The starting design is an 82-residue minibinder that lays a four-stranded sheet across a mostly helical face of its target, an Imm70 family immunity protein from Actinomycetes.

Target: MLESTDGQRLLDLGGHELTHSILSIVTVHLQSLLPQVPLAVQFLRFGTCAASDAQETARQLNLVRDALAQVSPEDAIWDLNDRTVLPPWTGNLSPIVTSCANLYTTSDGRDLLWELVVLLTYASVVETSVRVID

Starting design: MEEEILDIRAFYVEKNGKFYLEAELRFSDGSPLEVIASSKNGSLDAEDFEIVKSNGAGKDYSKEDIERAKELALEYQEEENR

Folding the sequences together gives this model.
Amino acid sequence: MLESTDGQRLLDLGGHELTHSILSIVTVHLQSLLPQVPLAVQFLRFGTCAASDAQETARQLNLVRDALAQVSPEDAIWDLNDRTVLPPWTGNLSPIVTSCANLYTTSDGRDLLWELVVLLTYASVVETSVRVID
Amino acid sequence: MEEEILDIRAFYVEKNGKFYLEAELRFSDGSPLEVIASSKNGSLDAEDFEIVKSNGAGKDYSKEDIERAKELALEYQEEENR
């Protein structure tokens, strides 16, 4: 679960599996993007972001989301470290999903990548950080 | 603004002596919009809020549409807090 440290925004991701899957897709299908998005990668891996980095992290995460819009949902990778583990939606992909950009949802059913950008944008404007809580 | 609004979520924040409005809107075509505004006067009146950031996930919204979204979010927030 991620929160802004002012306590105003809370985002339940259900764990790290979804952000790890996003990184897996970028690493395999979008490798040329990696040098452009180091802060987005760090955020997706660790769930932390200082207030001073939040605006640039959000910008980089938007680049990730735009690039994922070009990846078919059938090409999603659940776990780069074990490619035999299939995504939990295998065989049951929602017809609303059009790409890897809108494939992921928060625990309460909202667009995960959009909500991460919103969380970081909020954090940059009000000058607060983002952290993992359990 | 030709699309209908399907959902609005908004709240007020006070931080470092400033009031903010954080708003998320979703339109009938599935498009999202985030608007963040601040009030310099300590007022919650819509006319006192100025847009400081907006984010449309790659869709271009006109300044007029973003301003209207701010106004709608303020109205929605006031109704939710009655």

All structures and binding changes here are computed predictions, not measurements.

The binder's first two strands meet target Arg9, Arg110, Glu115 and Tyr122, while the third and fourth cover a helical stretch bearing target Trp114, Val118, Thr121 and Val125. Each candidate edits the current lead, initially the starting design, so edited residues are always the binder's.

The first candidate pairs p.Glu24Arg with p.Glu34Ser. Glu24, on strand 2, forms a salt bridge with target Arg9, and Glu34, on strand 3, lies against target Trp114, Val118 and Thr121. All told, the variant is predicted to bind more weakly and is set aside. Arg24 pairs with target Glu115 but faces the like charge of target Arg9, while Ser34 reaches only Trp114. Either repulsion or lost packing could be responsible.

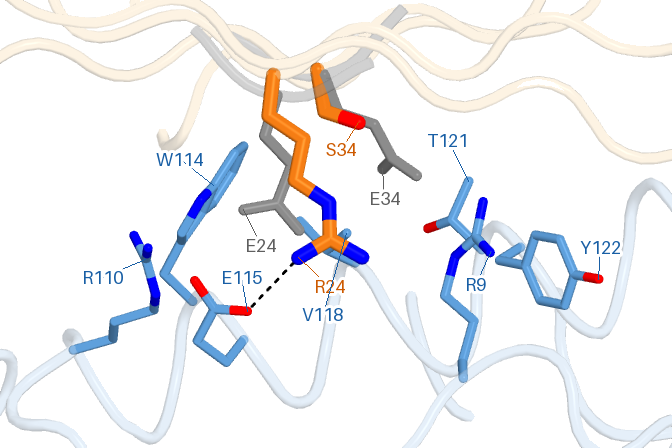
Edits p.Glu24Arg and p.Glu34Ser, old side chains gray and new orange, with target residues including Arg9, Trp114 and Glu115 in blue. Only one of the repeated predictions is pictured each time, with dashes for its possible hydrogen bonds; the text goes by what most predictions agree on, which may be fewer bonds.

Next come p.Arg9Phe and p.Leu33Met. Binder Arg9, on strand 1, bridges to target Glu115 near target Arg9 and Arg110; Leu33, on strand 3, grazes target Trp114. Given these edits, the binder is expected to bind far worse, and neither is kept. No reliable placement emerges, so contacts cannot explain the loss.

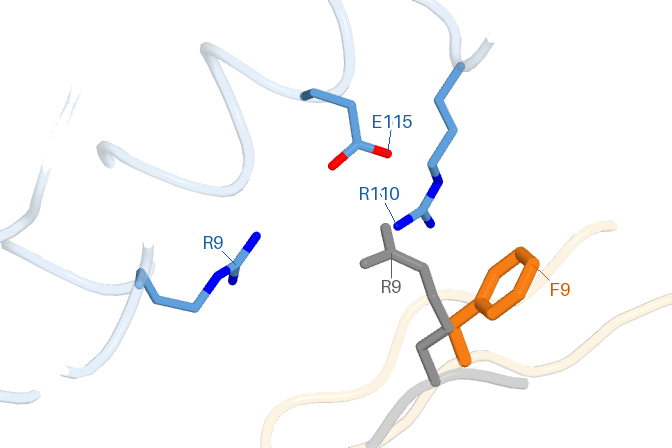
Edit p.Arg9Phe with target Arg9, Arg110 and Glu115.

The edit p.Arg26Phe replaces a strand 2 arginine that has no lasting target contact. If the binder takes it on, its predicted engagement is enhanced, and this becomes the current lead. Phe26 only brushes target Trp114 and Glu115, but binder Glu24 gains a hydrogen bond to Trp114, and binder Lys15 and Val52 reach target Val126 and Val125, respectively. The benefit may therefore be indirect.

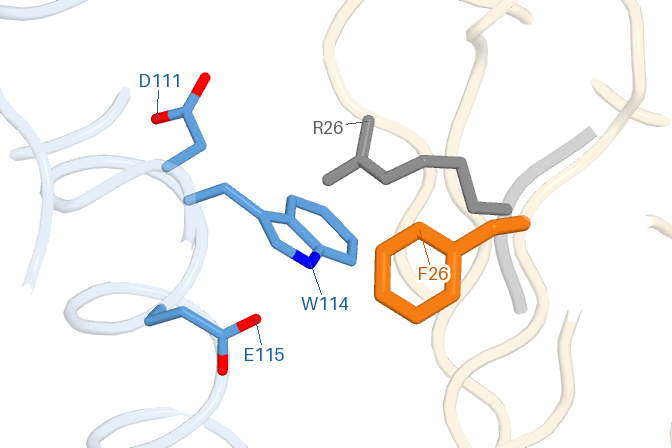
Edit p.Arg26Phe beside target Asp111, Trp114 and Glu115.

Another candidate combines p.Arg9Asp, p.Pro32Lys and p.Leu44Arg. Binder Arg9 sits against target Arg110, Pro32 on strand 3 rests on target Trp114, and loop residue Leu44 has no stable partner. Carrying these edits, the binder outperforms the current lead in predicted binding, and all three go forward. Asp9 forms a salt bridge with target Arg110, and Lys32 with target Asp111 while still covering Trp114; Arg44 stays unengaged. Better charge matching is plausible, though no edit is isolated.

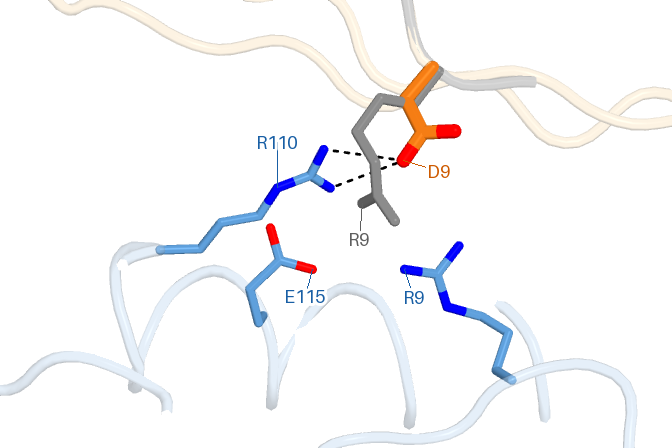
Edit p.Arg9Asp with target Arg9, Arg110 and Glu115.

With p.Glu34Leu and p.Lys53Arg, the outgoing glutamate touches target Trp114, Val118 and Thr121, and the strand 4 lysine touches target Thr121 and Val125. As modelled, this variant may well bind more tightly than the current lead, which it replaces. Leu34 covers the same largely nonpolar patch without a charge, and Arg53 reaches target Gln55 and hydrogen-bonds to target Ser124. Either could help. Binder Lys15 also trades the backbone of target Glu127 for a salt bridge with target Asp6, while binder Asp9 loses its bridge.

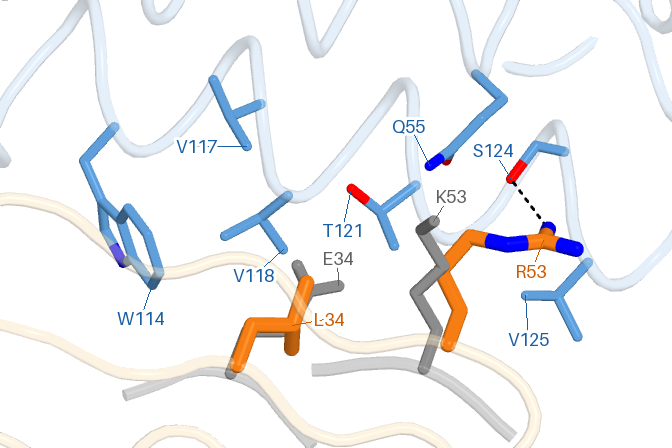
Edits p.Glu34Leu and p.Lys53Arg with target Gln55, Trp114, Val118, Thr121 and Ser124.

The edits p.Lys32Pro, p.Leu33Phe and p.Val52Ala alter residues that respectively pair with target Asp111, skim target Trp114 and lean on target Val125. There is reason to expect much weaker binding, so the current lead stands. Pro32 gives up the salt bridge, a likely cost, whereas Phe33 and Ala52 keep their predecessors' partners.

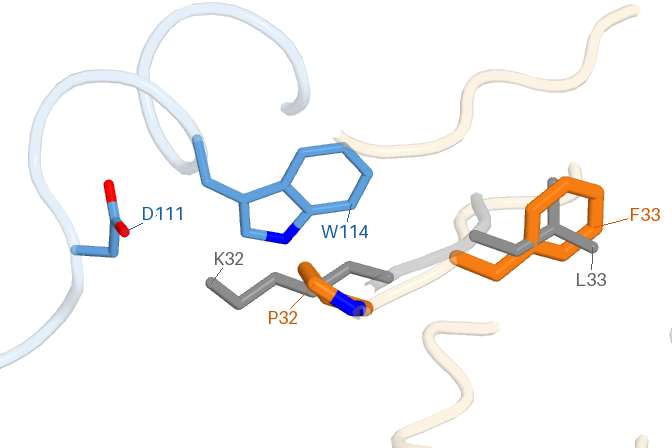
Edits p.Lys32Pro and p.Leu33Phe near target Asp111 and Trp114.

Now take p.Lys15Arg with p.Gly56Glu. Lys15, on strand 1, contacts target Asp6 and Val126, and Gly56, on strand 4, just reaches target Asn62 and Trp114. All told, predicted binding is about the same, and the edits are not kept. Arg15 preserves the salt bridge and Glu56 stays marginal, suggesting that either positive side chain serves at 15.

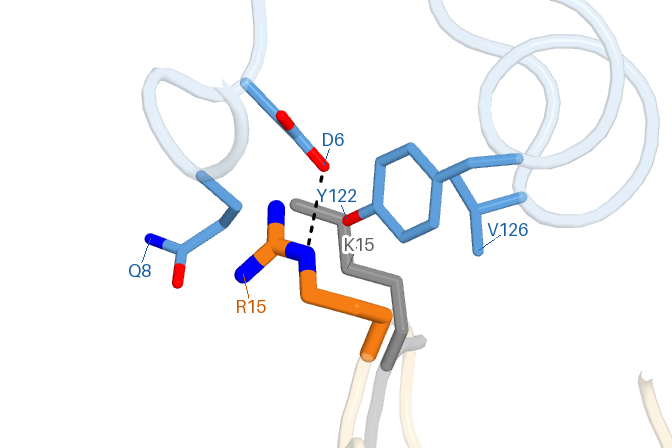
Edit p.Lys15Arg with target Asp6, Gln8 and Val126.

In p.Phe26Tyr with p.Lys32Glu, the old phenylalanine grazes target Trp114 and the lysine pairs with target Asp111. Given both, the binder is predicted to bind far worse, and they are dropped. Tyr26 hydrogen-bonds to Trp114 as binder Glu24 stops doing so. Glu32 finds target Arg65 but brings negative charge close to Asp111, a repulsion that may outweigh the new salt bridge.

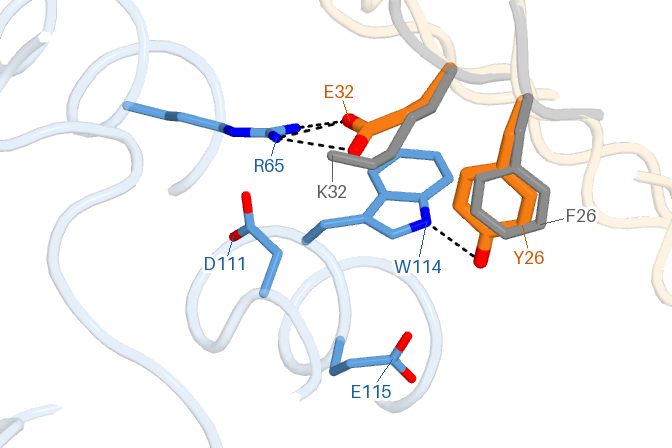
Edits p.Lys32Glu and p.Phe26Tyr among target Arg65, Asp111 and Trp114.

The edit p.Ser54Phe enlarges a strand 4 serine with no consistent target partner. If the binder takes it on, its modelled engagement is roughly preserved, and the current lead stays. Phe54 only skims target Gln55, probably too lightly to matter.

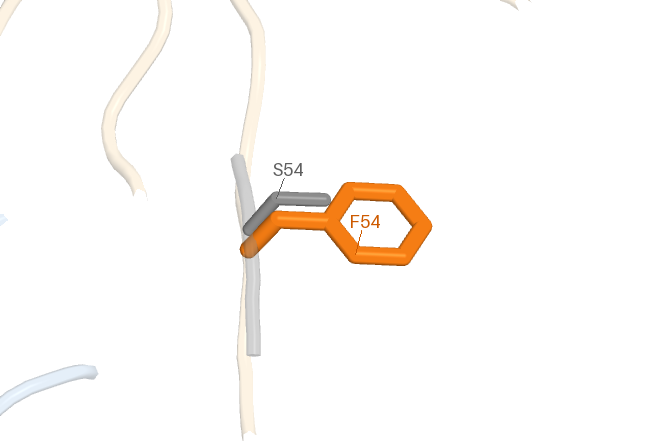
Edit p.Ser54Phe, with no target residue near enough to draw.

The following candidate carries p.Leu33Phe and p.Ala57Glu. Leu33 brushes target Trp114, and Ala57, on strand 4, nestles against target Arg65 and Trp114. This binder greatly underperforms the current lead in predicted binding. Glu57 bridges to Arg65 but leaves Trp114 and approaches the like charge of target Asp111. That looks a poor trade, although Phe33, still peripheral, may share the blame.

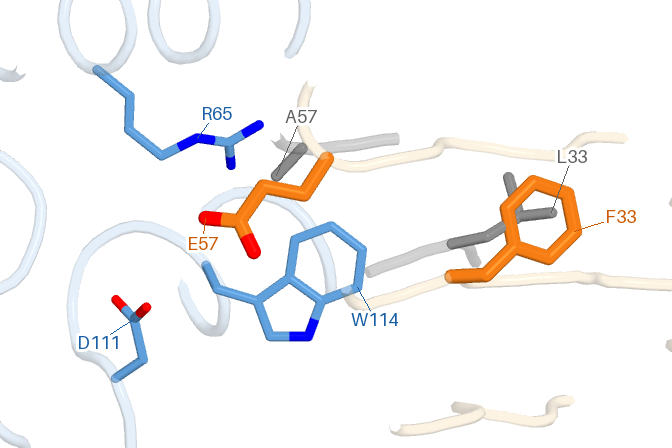
Edits p.Ala57Glu and p.Leu33Phe with target Arg65, Asp111 and Trp114.

Then come p.Glu22Phe, p.Glu24Val and p.Leu34Ile. On strand 2, Glu22 pairs with target Arg9 and Glu24 hydrogen-bonds to target Trp114; Leu34 covers the patch around target Val118. As modelled, the variant may well bind less tightly than the current lead. Phe22 meets target Tyr122, Val125 and Val126, Val24 touches Trp114, and Ile34 keeps leucine's partners. The added packing apparently fails to repay the lost polar interactions.

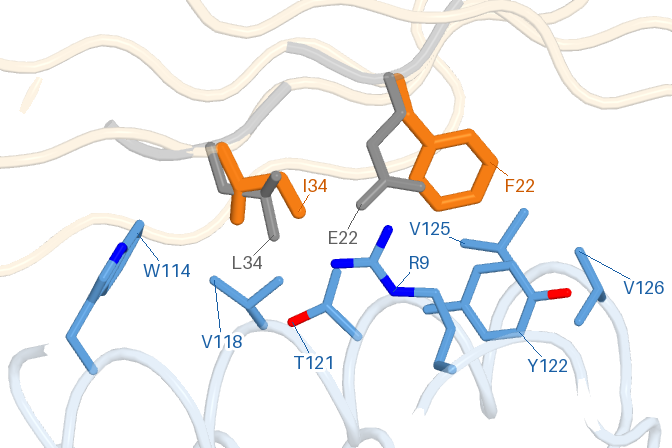
Edits p.Leu34Ile and p.Glu22Phe with target Arg9, Trp114, Val118 and Tyr122.

The edits p.Lys32Ile, p.Leu34Glu and p.Ile36Lys all fall on strand 3, where Lys32 pairs with target Asp111, Leu34 covers target Val118, and Ile36 lies on target Thr121 and Val125. There is reason to expect far weaker binding, and none is kept. The variant cannot be placed with confidence, so its contacts are unknown. Removing a salt bridge while putting charges over nonpolar surface is a plausible cause.

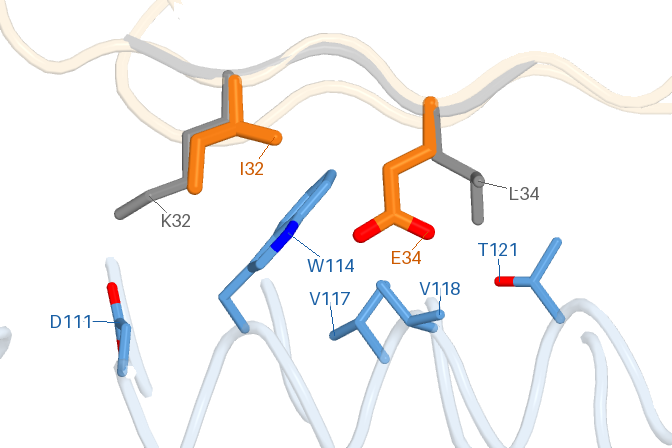
Edits p.Leu34Glu and p.Lys32Ile, laid onto the earlier design's pose, with target Asp111, Trp114 and Val118.

Next, p.Phe11Trp joins p.Arg53Trp. Phe11, on strand 1, rests against target Arg9, and Arg53 contacts target Gln55, Thr121, Ser124 and Val125. All told, the variant is predicted to bind much more weakly and is discarded. Trp11 keeps its partner, while Trp53 loses Ser124 and Val125. The bulky rings may fit poorly at either site.

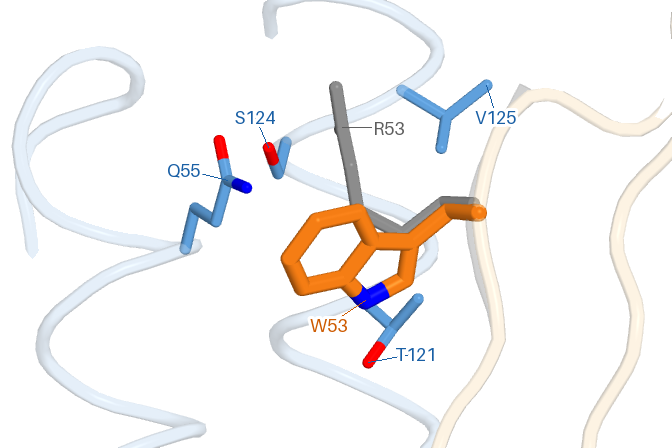
Edit p.Arg53Trp with target Gln55, Thr121, Ser124 and Val125.

The pair p.Val52Ile and p.Arg53Leu changes strand 4 neighbours that both touch target Val125, the arginine also bonding to target Ser124. If the binder takes them on, its predicted engagement is impaired, so the current lead holds. Both new residues retain the packing partners, but leucine cannot make the hydrogen bond, which may account for the decline.

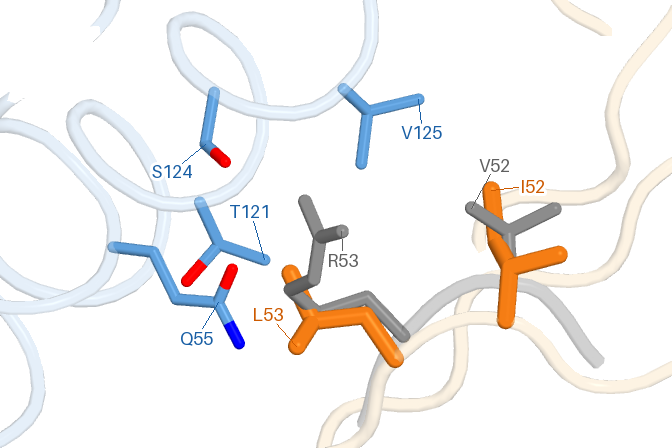
Edits p.Arg53Leu and p.Val52Ile beside target Gln55, Ser124 and Val125.

Another candidate brings p.Leu33Trp, p.Leu34Phe and p.Arg53Leu. Leu33 grazes target Trp114, Leu34 sits on target Trp114, Val118 and Thr121, and Arg53 bonds to target Ser124. This binder falls far short of the current lead in predicted binding. Phe34 extends to target Tyr122 and Trp33 stays marginal, while the Ser124 bond disappears and binder Phe11 leaves target Arg9. The added bulk may unsettle the sheet's fit.

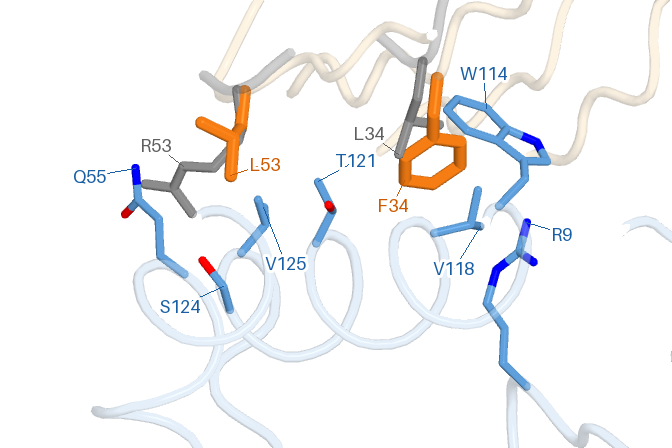
Edits p.Leu34Phe and p.Arg53Leu with target Trp114, Val118, Thr121 and Ser124.

In p.Ile36Phe with p.Arg53Ala, both outgoing residues touch target Thr121 and Val125, and the arginine also reaches target Gln55 and Ser124. As modelled, this variant may well bind about as tightly as the current lead, which is retained. Ala53 makes only glancing contact, while Phe36 adds target Tyr122. The ring may compensate, but in any case the Ser124 bond appears dispensable here.

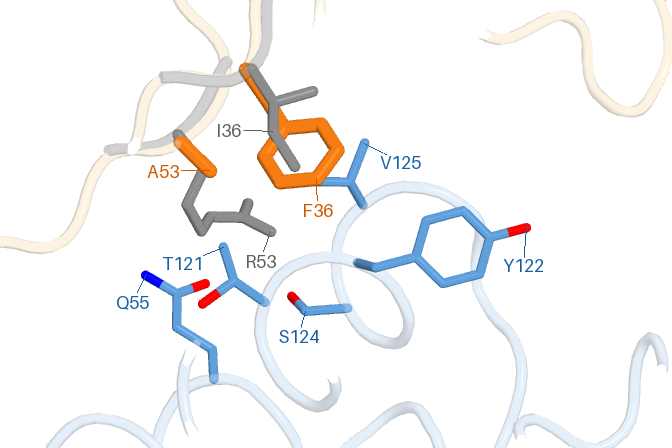
Edits p.Ile36Phe and p.Arg53Ala with target Thr121, Tyr122, Ser124 and Val125.

The edits p.Lys15His and p.Glu22Tyr replace the salt bridge partners of target Asp6 and Arg9, respectively. There is reason to expect much weaker binding, and neither goes forward. His15 hydrogen-bonds to the backbone of target Val126, and Tyr22 to target Arg9 while lying against target Val118 and Tyr122. These contacts seem poor substitutes for the charge pairs.

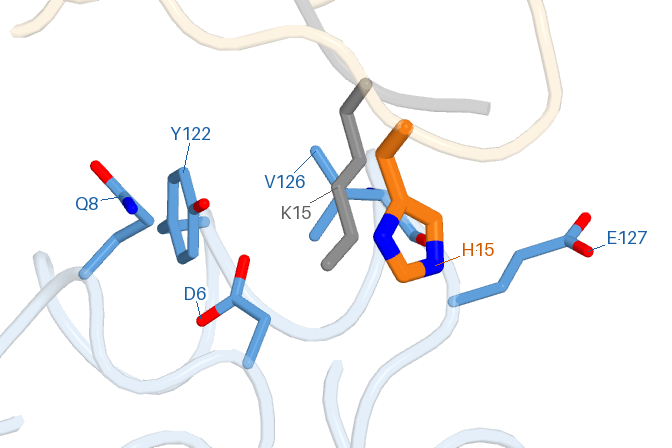
Edit p.Lys15His near target Asp6, Val126 and Glu127.

Now p.Leu33Phe comes with p.Arg53Tyr, replacing the leucine that skims target Trp114 and the arginine that spans target Gln55, Thr121, Ser124 and Val125. Given these edits, the binder is expected to bind far worse, and they are dropped. Phe33 remains peripheral, Tyr53 keeps only Thr121, and binder Asn55 loses its hold on target Val117 and Thr121. Strand 4 seems to loosen, even as binder Asp9 regains target Arg110.

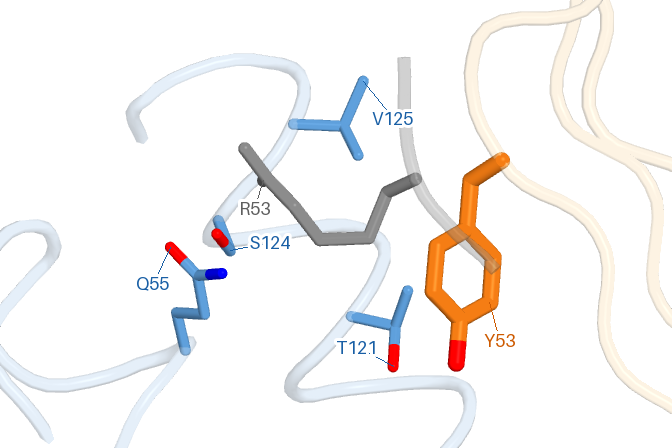
Edit p.Arg53Tyr with target Gln55, Thr121, Ser124 and Val125.

With p.Val13Thr and p.Glu22Asp, the strand 1 valine lightly touches target Arg9 and Tyr122, and the glutamate pairs with that arginine. All told, predicted binding hardly changes, and the current lead stays. Thr13 settles against target Gln8 and Tyr122, and Asp22 keeps the salt bridge. Binder Asp9 regains target Arg110 while binder Lys15 loses target Asp6, so gains and losses may cancel.

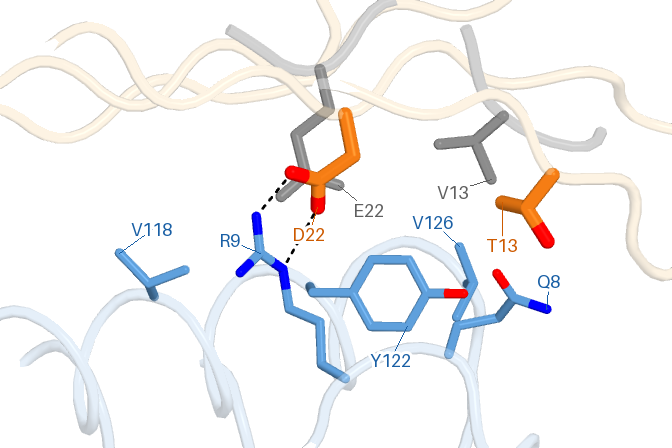
Edits p.Glu22Asp and p.Val13Thr with target Gln8, Arg9 and Tyr122.

The best design overall is the fifth candidate, carrying p.Arg9Asp, p.Arg26Phe, p.Pro32Lys, p.Glu34Leu, p.Leu44Arg and p.Lys53Arg. It is predicted to bind far better than the start, through a confidently modelled interface.

Final design: MEEEILDIDAFYVEKNGKFYLEAELFFSDGSKLLVIASSKNGSRDAEDFEIVRSNGAGKDYSKEDIERAKELALEYQEEENR

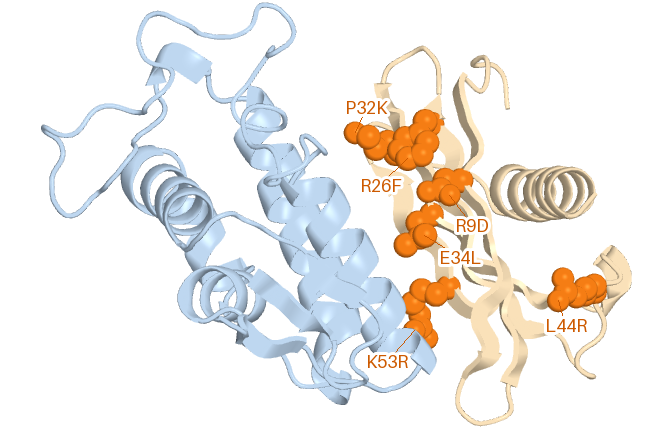
The final complex, target pale blue and binder pale orange, with side chains that differ from the start as orange spheres.

Against this target, the predictions favor a nonpolar centre ringed by matched charges. Binder Leu34 and Ile36, flanked by Tyr20, Val52 and a small Ala57, cover the target surface from Trp114 to Val125. Around them, the favored binder residues are lysine at 32 for target Asp111, lysine or arginine at 15 for target Asp6, and an acid at 22 for target Arg9. Binder Glu24, Arg53 and Asn55 supply hydrogen bonds to target Trp114, Ser124 and Thr121, although alanine at 53 is tolerated alongside Phe36. Binder Phe26 is the only gain traced to a single edit, despite its slight contact.

The predictions disfavor charges over the central patch, acids at binder 32 or 57 near target Asp111, and aromatic rings at binder 22 or 53. Every candidate that replaces binder Leu33 also fares far worse, which its faint contact does not explain. These warnings all come from combined edits, so they apply more firmly to the combinations than to any one residue.